Client: The target is a pentraxin family member from Colubroidea snakes: MKSFFSFLLLLSDLLGTLSQENLEGKAFVFPLASNMVFVKLMMDLQKPLTSFTVCERFQTEVVRPFVLFSYATKDDDNEFLLHTSKQNILSVFMKQGIINFDISKTPTSSSCKEHLCFTWESKTGLASLWWNGQPLPRKIIMKNLVVQGNASIVLGQEQDSFGGQFDASQCFVGEIEDVYFWNRVLQPDEICRVWHNRVVPHPLIDWRELYYETHGDVIVAPSNICACRSEKAWIPKQA

The starting binder is this nanobody: EVQLVESGGGVVQPGGSLRLSCVASRINFRTAKMAWYRQTPGNQRDWLATISAEGRTNYADSVKGRFTVSRDNAKNTVYLQMNSLRPEDTALYYCRDFHRDYWGQGTLVTVSS

Predicted starting complex, target first:
């Protein structure tokens, strides 16, 4: 009973704050619109950022605005936000700065999933969006901004205060997977590697070793296969 | 349908003051980050101020110390108090739901002698 009580206390502390898992081949499922449904990601970074890259893969049928990545600090609940403002526009917010990427002219993905990588560098304010492995024209946002550490990072909800004040009318519904964050600008060949689910070293948020909390009805499930297998896999050879 | 309605614009002498209001409907105002912008002819809309749901404010350098943003959540209203107005403050002033990209129709402020 003492070791069970010790395990229960330790497990209670872990269940209250953090899960750690390799989520390769798995996705977060956000099954319904609710301000109670979200994932909190843990990133151990106290120092400010002068550059970063964030990548993620997702699948949704939502046509209204929705959030893809929310990074709040005690200085600004909107330190960094990836958000769709309408059906073919990815909006990036950094404090008061806003830029929009028009993805309507990108080739149709051969997959049911969308993938993005966004990079930003402080000295120039240069912002790059790669959508489904293809770069869009670069833009400038918040030149000389230093992005604060000690962030609250949330998937599925937009933060209107540090760690809270969610609005279901902007929530994400669908599936999110392959979330990564680096404290540097990835080179084009590295972004292509991420697009193909290959390893790019030293992420601060690592899908293969993810520290996270699920809230509400979020489910961790195997990733969707976007289509039945091709003709080449239609009749597999018996071993 | 979301509606943002600005009011309080008008003609004022240099050094004067105006208070703009923006009444929001059909949004969850208590969680909304609200913003004020202005636009002069031939130019893009310029950000002036934001106010978070918790009341935290931020200002553009061009208006800091002269303009004050505030909110009344009971009235679903955001305000812009403009003091020490200058001719270069002449513009169409817009209220915005910052994240959802809803805009009001604007209210005209003219500062002239």
């Amino acid at each position: 009973m003492k070791s069970f009580f010790s395990f229960l206390l330790l497990l209670s502390d872990l269940l209250g704050t953090l899960s750690q898992e390799n989520l390769e081949g798995k996705a977060f499922v956000f099954p319904l619109a609710s301000n109670m449904v979200f994932v909190k990601l843990m990133m151990d970074l106290q120092k400010p950022l002068t550059s970063f890259t964030v990548c993620e893969r997702f699948q949704t049928e939502v046509v209204r605005p929705f959030v893809l990545f929310s990074y709040a600090t005690k200085d600004d609940d909107n330190e960094f936000l990836l958000h769709t403002s309408k059906q073919n526009i990815l909006s990036v917010f950094m404090k008061q700065g806003i830029i929009n990427f028009d993805i309507s002219k990108t080739p149709t993905s051969s997959s049911c999933k969308e993938h993005l990588c966004f990079t930003w560098e402080s000295k120039t304010g240069l912002a790059s969006l790669w959508w489904n492995g293809q770069p869009l024209p670069r833009k400038i946002i918040m030149k000389n901004l230093v992005v604060q550490g000690n962030a609250s990072i949330v998937l599925g909800q937009e933060q209107d205060s540090f760690g809270g004040q969610f609005d279901a009318s902007q929530c994400f519904v669908g599936e999110i997977e392959d979330v990564y964050f680096w404290n540097r600008v990835l080179q084009p060949d590295e972004i292509c590697r991420v697009w193909h689910n290959r390893v790019v070293p030293h992420p601060l948020i690592d899908w293969r070793e993810l520290y996270y909390e699920t809230h509400g009805d979020v489910i961790v499930a195997p990733s969707n296969i976007c289509a039945c297998r091709s003709e080449k896999a239609w009749i597999p050879k018996q071993a | 349908e979301v509606q943002l309605v600005e009011s309080g614009g008008g003609v004022v002498q240099p050094g004067g003051s105006l208070r703009l209001s923006c009444v929001a409907s059909r949004i969850n105002f208590r969680t909304a980050k609200m913003a004020w912008y202005r636009q002069t002819p031939g130019n893009q809309r310029d950000w002036l101020a934001t106010i978070s749901a918790e009341g935290r404010t931020n200002y553009a350098d061009s208006v800091k110390g002269r303009f004050t943003v505030s909110r009344d959540n009971a009235k679903n209203t955001v305000y812009l108090q403009m003091n020490s107005l200058r001719p270069e403050d002449t513009a169409l002033y817009y209220c915005r739901d910052f994240h959802r990209d809803y805009w009001g129709q604007g209210t005209l402020v003219t500062v002239s002698s």

Where do they meet?

Consultant: All structures and binding effects here are computed, with no experimental measurements behind them. Numbering is sequential along each chain. The target offers a largely hydrophobic strand surface (L81, H83, F93, I98) beside acidic loops. In the binder's CDR3, F98 and H99 rest on that surface and R100 meets target Q170. Binder K33 forms salt bridges with target D76 and D77, CDR2 residues E54 and R56 hydrogen-bond to the loops, and framework W47 leans on target Q96.

Client: Binder N28, in CDR1, only grazes target D167. True or false: N28->Y makes it a weaker binder.

Consultant: True, it is predicted to be weaker. No reliable pose emerges, and so slight an original contact doesn't explain the loss.

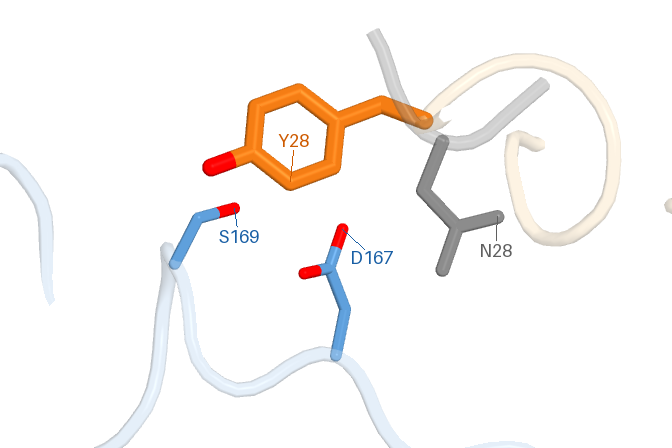
N28->Y is overlaid on the parent's pose, with the old side chain gray, the new one orange, and target D167 and S169 blue. These views use one predicted model apiece and draw its polar contacts as dashes; the discussion ignores those that don't recur across predictions.

Client: In CDR3, R96 brushes target I98 and R100 lies against target Q170. Do R96->K and R100->Y together improve binding, or are they a liability?

Consultant: They're a large predicted liability, leaving the binder's placement uncertain. Removing a positive charge near acidic loops may hurt, but neither substitution is isolated.

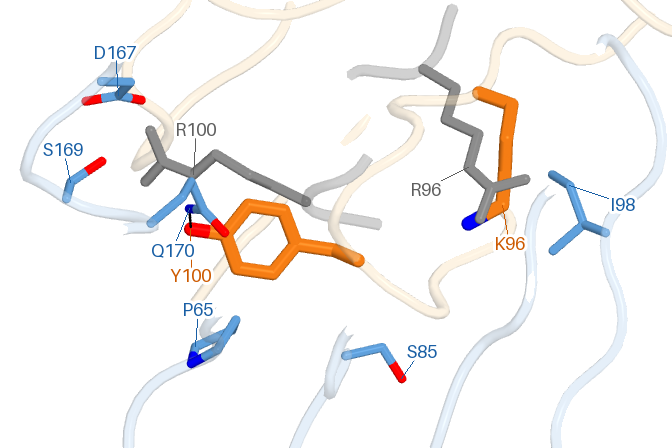
R96->K and R100->Y are shown with target I98, D167 and Q170.

Client: Binder H99 hydrogen-bonds to target N78 and E158 and contacts L81 and F93. Statement: H99->K would impair recognition. True?

Consultant: Not true; predicted recognition stays about steady. Lysine forms salt bridges with target D77 and D160 and hydrogen-bonds to N78 and the Q159 backbone. Losing contact with L81 and F93, plus binder R56's bond to target D75, may cancel those gains. The parent sequence stays.

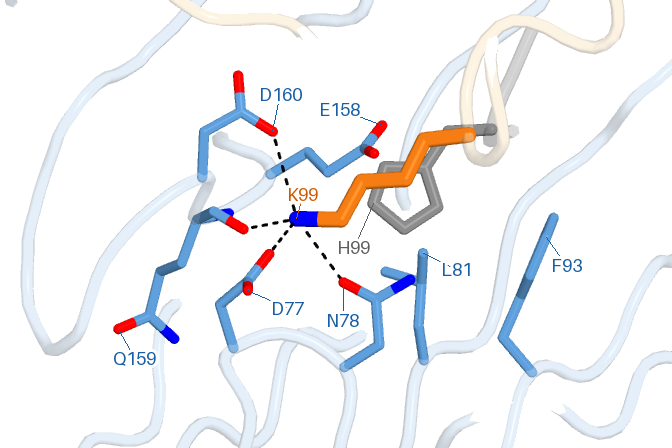
H99->K is shown with target D77, N78, L81, F93 and D160.

Client: Binder T31 skims target D160, F166 and D167, while S52, in CDR2, skims target D77. How's binding affected by T31->A with S52->F?

Consultant: Very negatively in the prediction, with no dependable pose. A bulky phenyl ring may suit the aspartate's surroundings poorly, though the two effects can't be separated.

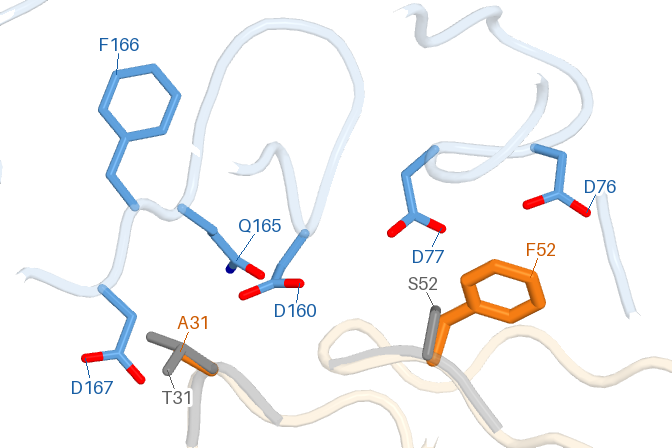
T31->A and S52->F are overlaid on the parent's pose near target D77, D160 and F166.

Client: Take that lightly engaged T31 alone. True or false: T31->K weakens binding.

Consultant: True, modelled binding weakens, and the pose is uncertain. Nearby acidic residues apparently don't guarantee that a positive charge helps.

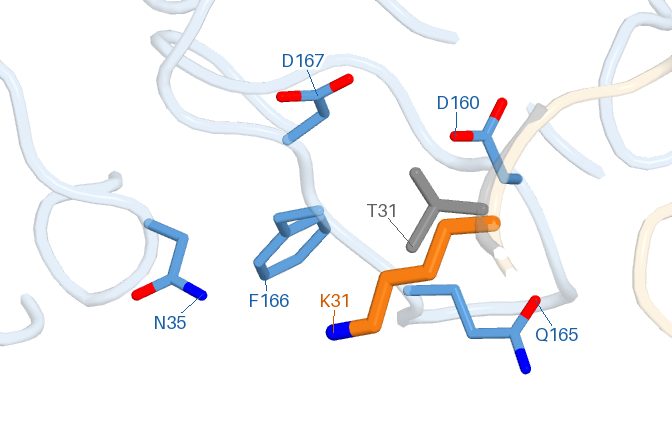
T31->K is overlaid on the parent's pose near target D160, F166 and D167.

Client: Back to binder H99, between the target's polar N78 and E158 and nonpolar L81 and F93. Does H99->V improve binding, or is it a liability?

Consultant: It improves predicted binding and enters the parent sequence. Valine gives up histidine's hydrogen bonds and nestles against target L81, H83, F93 and E158. Binder T31 also settles against target D160, and binder K33 hydrogen-bonds to target N78. A compact hydrophobic side chain probably fits this surface better.

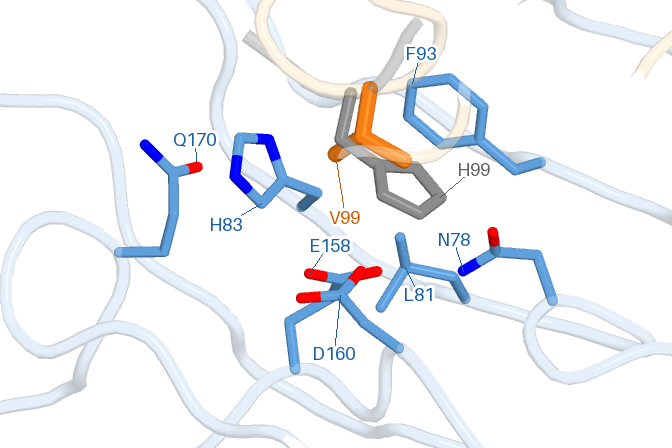
H99->V is shown with target L81, H83, F93 and E158.

Client: Binder R100 now forms salt bridges with target D160 and D167 and touches Q170. Statement: R100->K would impair recognition. True?

Consultant: Not true; computed recognition hardly moves. Lysine keeps the D167 and Q170 contacts, suggesting the D160 bridge is dispensable. The parent sequence retains arginine.

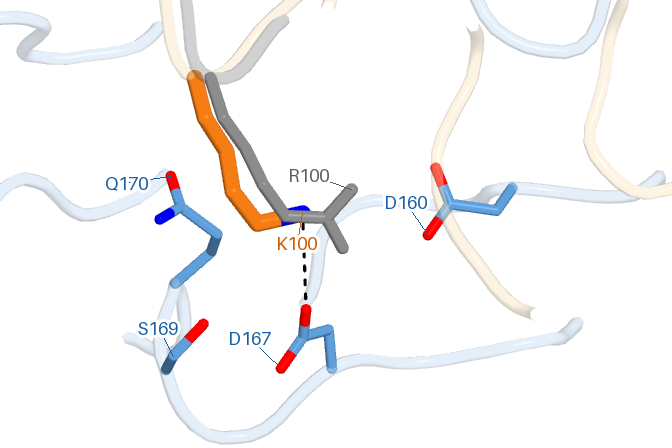
R100->K is shown with target D160, D167 and Q170.

Client: Binder F98 sits against target F93, Q96 and I98. How's binding affected by F98->Y?

Consultant: Predicted binding falls sharply, with no trustworthy pose. The added hydroxyl may be costly to bury against this mostly nonpolar patch.

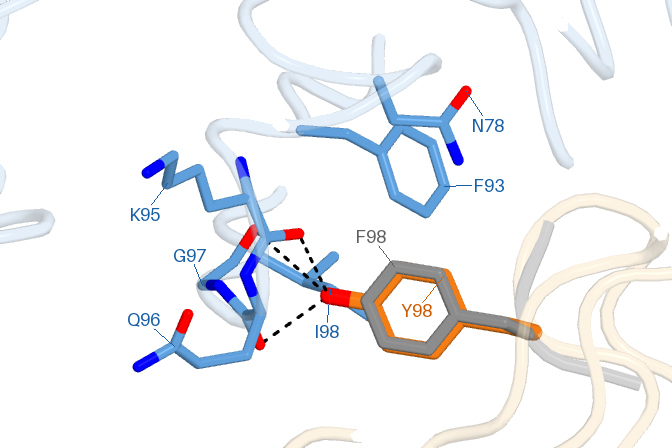
F98->Y is shown with target F93, Q96 and I98.

Client: N58, in CDR2, lightly touches target D75 and D76, while binder F98 covers that same patch. True or false: N58->S with F98->V weakens binding.

Consultant: True, it is expected to be much weaker, and no pose is convincing. Losing the aromatic ring is a plausible cause, but N58->S could contribute.

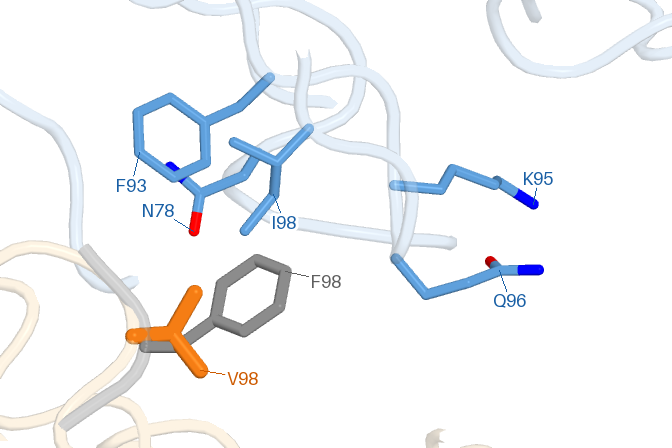
F98->V is overlaid on the parent's pose near target F93, Q96 and I98.

Client: Binder S52 scarcely reaches target D77. Does S52->N improve binding, or is it a liability?

Consultant: It improves modelled binding and is carried forward. Asparagine hydrogen-bonds to D77, while binder A53 gains a backbone-to-backbone bond with target D160 and contact with Q165. The binder's recently gained T31 and K33 contacts disappear, but the longer amide seems to seat CDR2 better between the loops.

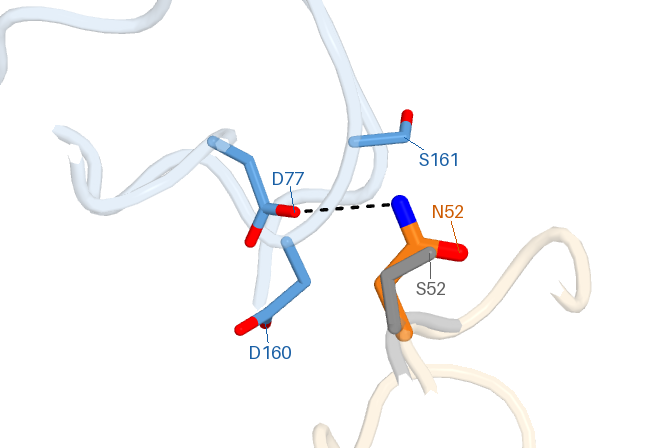
S52->N is shown with target D77, D160 and S161.

Client: Binder N52 now bonds to target D77. Statement: N52->H would impair recognition. True?

Consultant: True, predicted recognition is badly impaired. Histidine keeps that bond, but binder K33 loses its bridge to D77, binder A53 loses its new contacts, and binder E54 comes close to the like-charged D77. The ring probably displaces its neighbours.

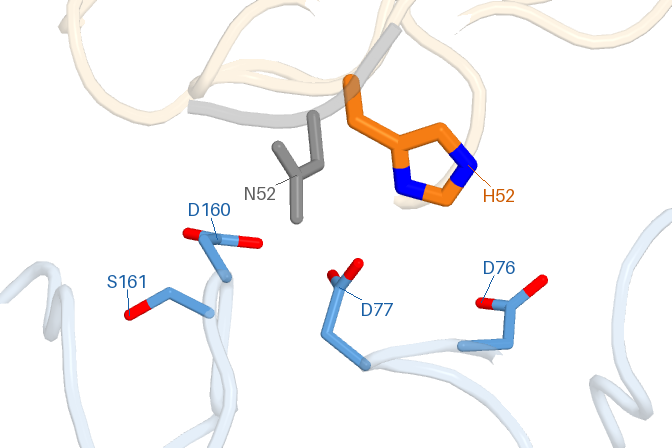
N52->H is shown with target D76, D77 and D160.

Client: Binder T31 has only glancing contact with target D160, Q165, F166 and D167. How's binding affected by T31->I?

Consultant: Negatively, as modelled. Isoleucine presses against Q165 and D167, and binder K33 and R100 gain contacts, including an R100 salt bridge to target E158. However, binder A53 loses its backbone bond and packing with target D160, which may outweigh them.

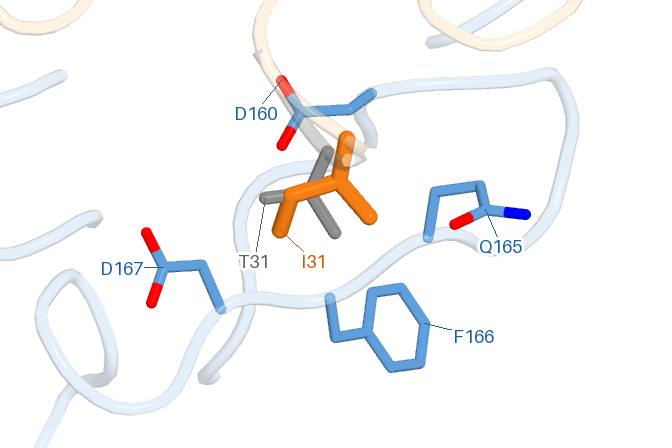
T31->I is shown with target D160, Q165 and D167.

Client: Binder R56 hydrogen-bonds to the target's K74 and D75 backbone, rests on D75 and forms a salt bridge with D77. Binder R100 pairs with target D167 and touches Q170. True or false: R56->Q with R100->K weakens binding.

Consultant: False, this variant is predicted to bind more strongly and becomes the parent sequence. Glutamine keeps the backbone bonds without the salt bridge, and lysine preserves the D167 and Q170 contacts. R100->K alone is neutral in an earlier parent, which hints at R56->Q or the combination, but the contacts don't explain the gain.

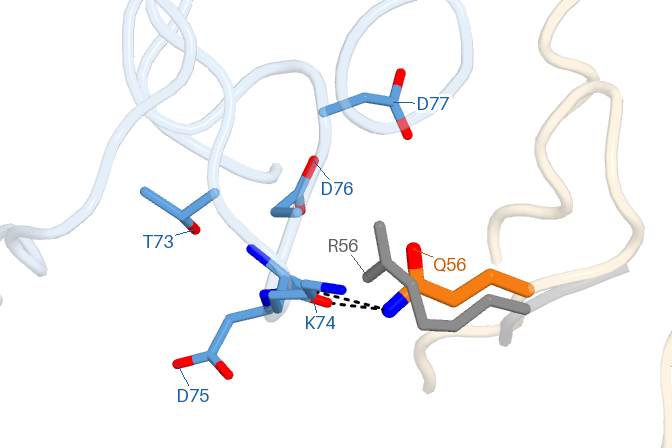
R56->Q is shown with target K74, D75 and D77.

Client: Return to binder N52 and its bond to target D77. Does N52->T improve binding, or is it a liability?

Consultant: It's a large computed liability. Threonine only brushes target D76 and D77. Binder K33 loses its D77 bridge, and binder A53 its bond to target D160 and contact with Q165. This short, branched side chain probably cannot support that network.

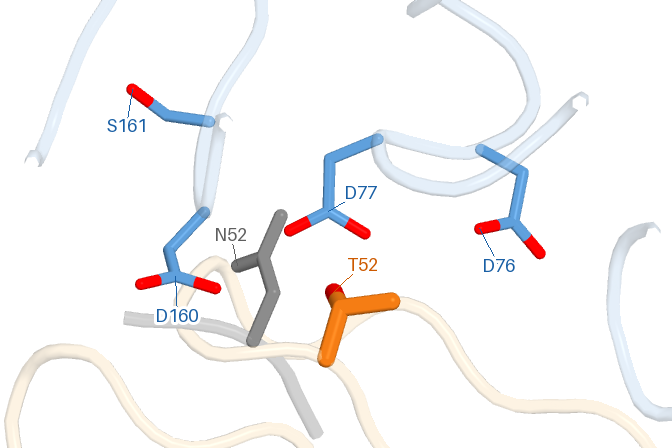
N52->T is shown with target D76, D77 and D160.

Client: Binder F98 still lies against target F93, Q96 and I98. Statement: F98->Y would impair recognition in this parent sequence. True?

Consultant: True, and severely, according to the prediction. Tyrosine keeps those contacts and adds hydrogen bonds to the target's K95 and Q96 backbone, so contacts alone don't explain it. Perhaps those bonds fail to repay stripping water from the hydroxyl.

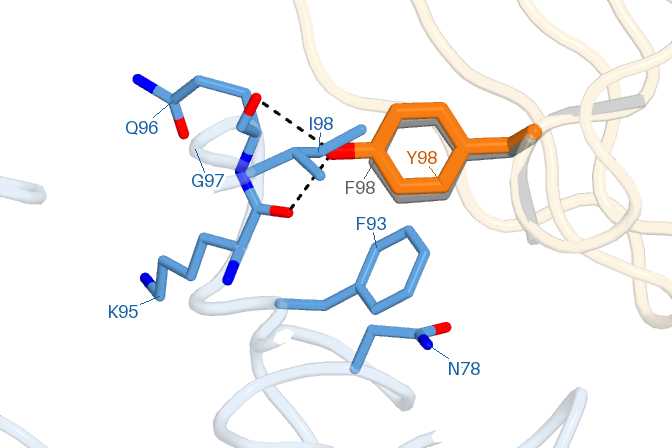
F98->Y is shown with target F93, K95, Q96 and I98.

Client: Binder V99 touches target L81, H83, F93 and E158. How's binding affected by V99->K?

Consultant: Negatively, by the prediction. Lysine forms salt bridges with target D77, E158 and D160 and hydrogen-bonds to N78, but leaves L81 and H83. Desolvating charges while giving up that packing probably costs more than the bridges return, which fits lysine merely matching histidine.

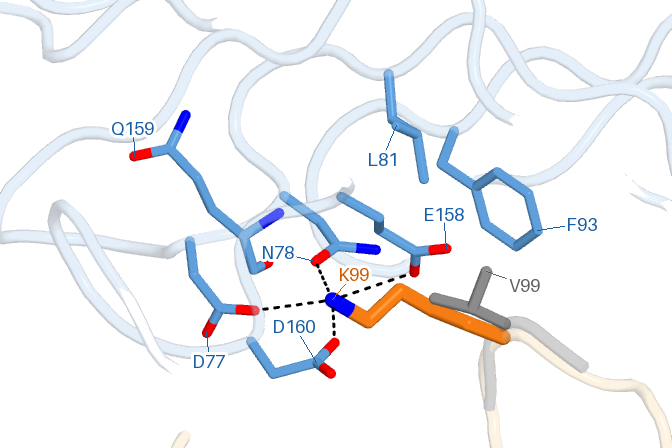
V99->K is shown with target D77, L81, E158 and D160.

Client: Which design comes out best overall?

Consultant: The one carrying S52->N, R56->Q, H99->V and R100->K: EVQLVESGGGVVQPGGSLRLSCVASRINFRTAKMAWYRQTPGNQRDWLATINAEGQTNYADSVKGRFTVSRDNAKNTVYLQMNSLRPEDTALYYCRDFVKDYWGQGTLVTVSS

It is predicted to bind far better than the start, with a confidently modelled interface.

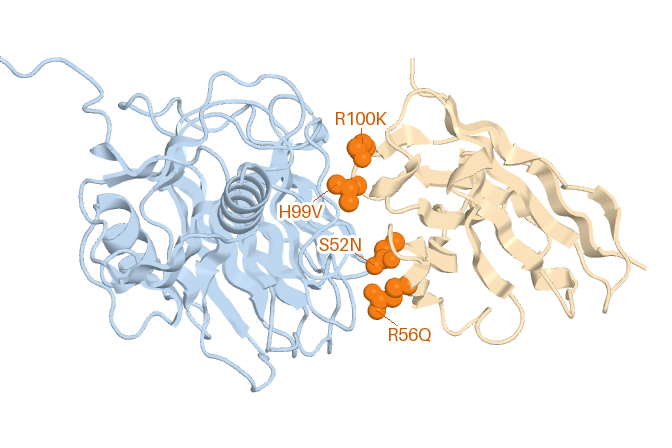
The final complex shows the target in pale blue, the binder in pale orange, and side chains that differ from the start as orange spheres.

Client: So what does this target want from a binder?

Consultant: The predictions favor nonpolar CDR3 side chains on the target's strands: phenylalanine at 98 and compact valine at 99. For the loops, they favor well-placed polar groups. Binder K33 pairs with target D76 and D77, and asparagine at 52 bonds to D77 while apparently letting binder A53 meet the target's D160 backbone. Glutamine suffices at binder position 56 for backbone hydrogen bonds, and either lysine or arginine at 100 pairs with target D167.

In the binder, they disfavor tyrosine at 28 or 98, histidine or threonine at 52, and lysine or isoleucine at 31. Even at this acidic site, extra salt bridges are not expected to help when they sacrifice hydrophobic packing.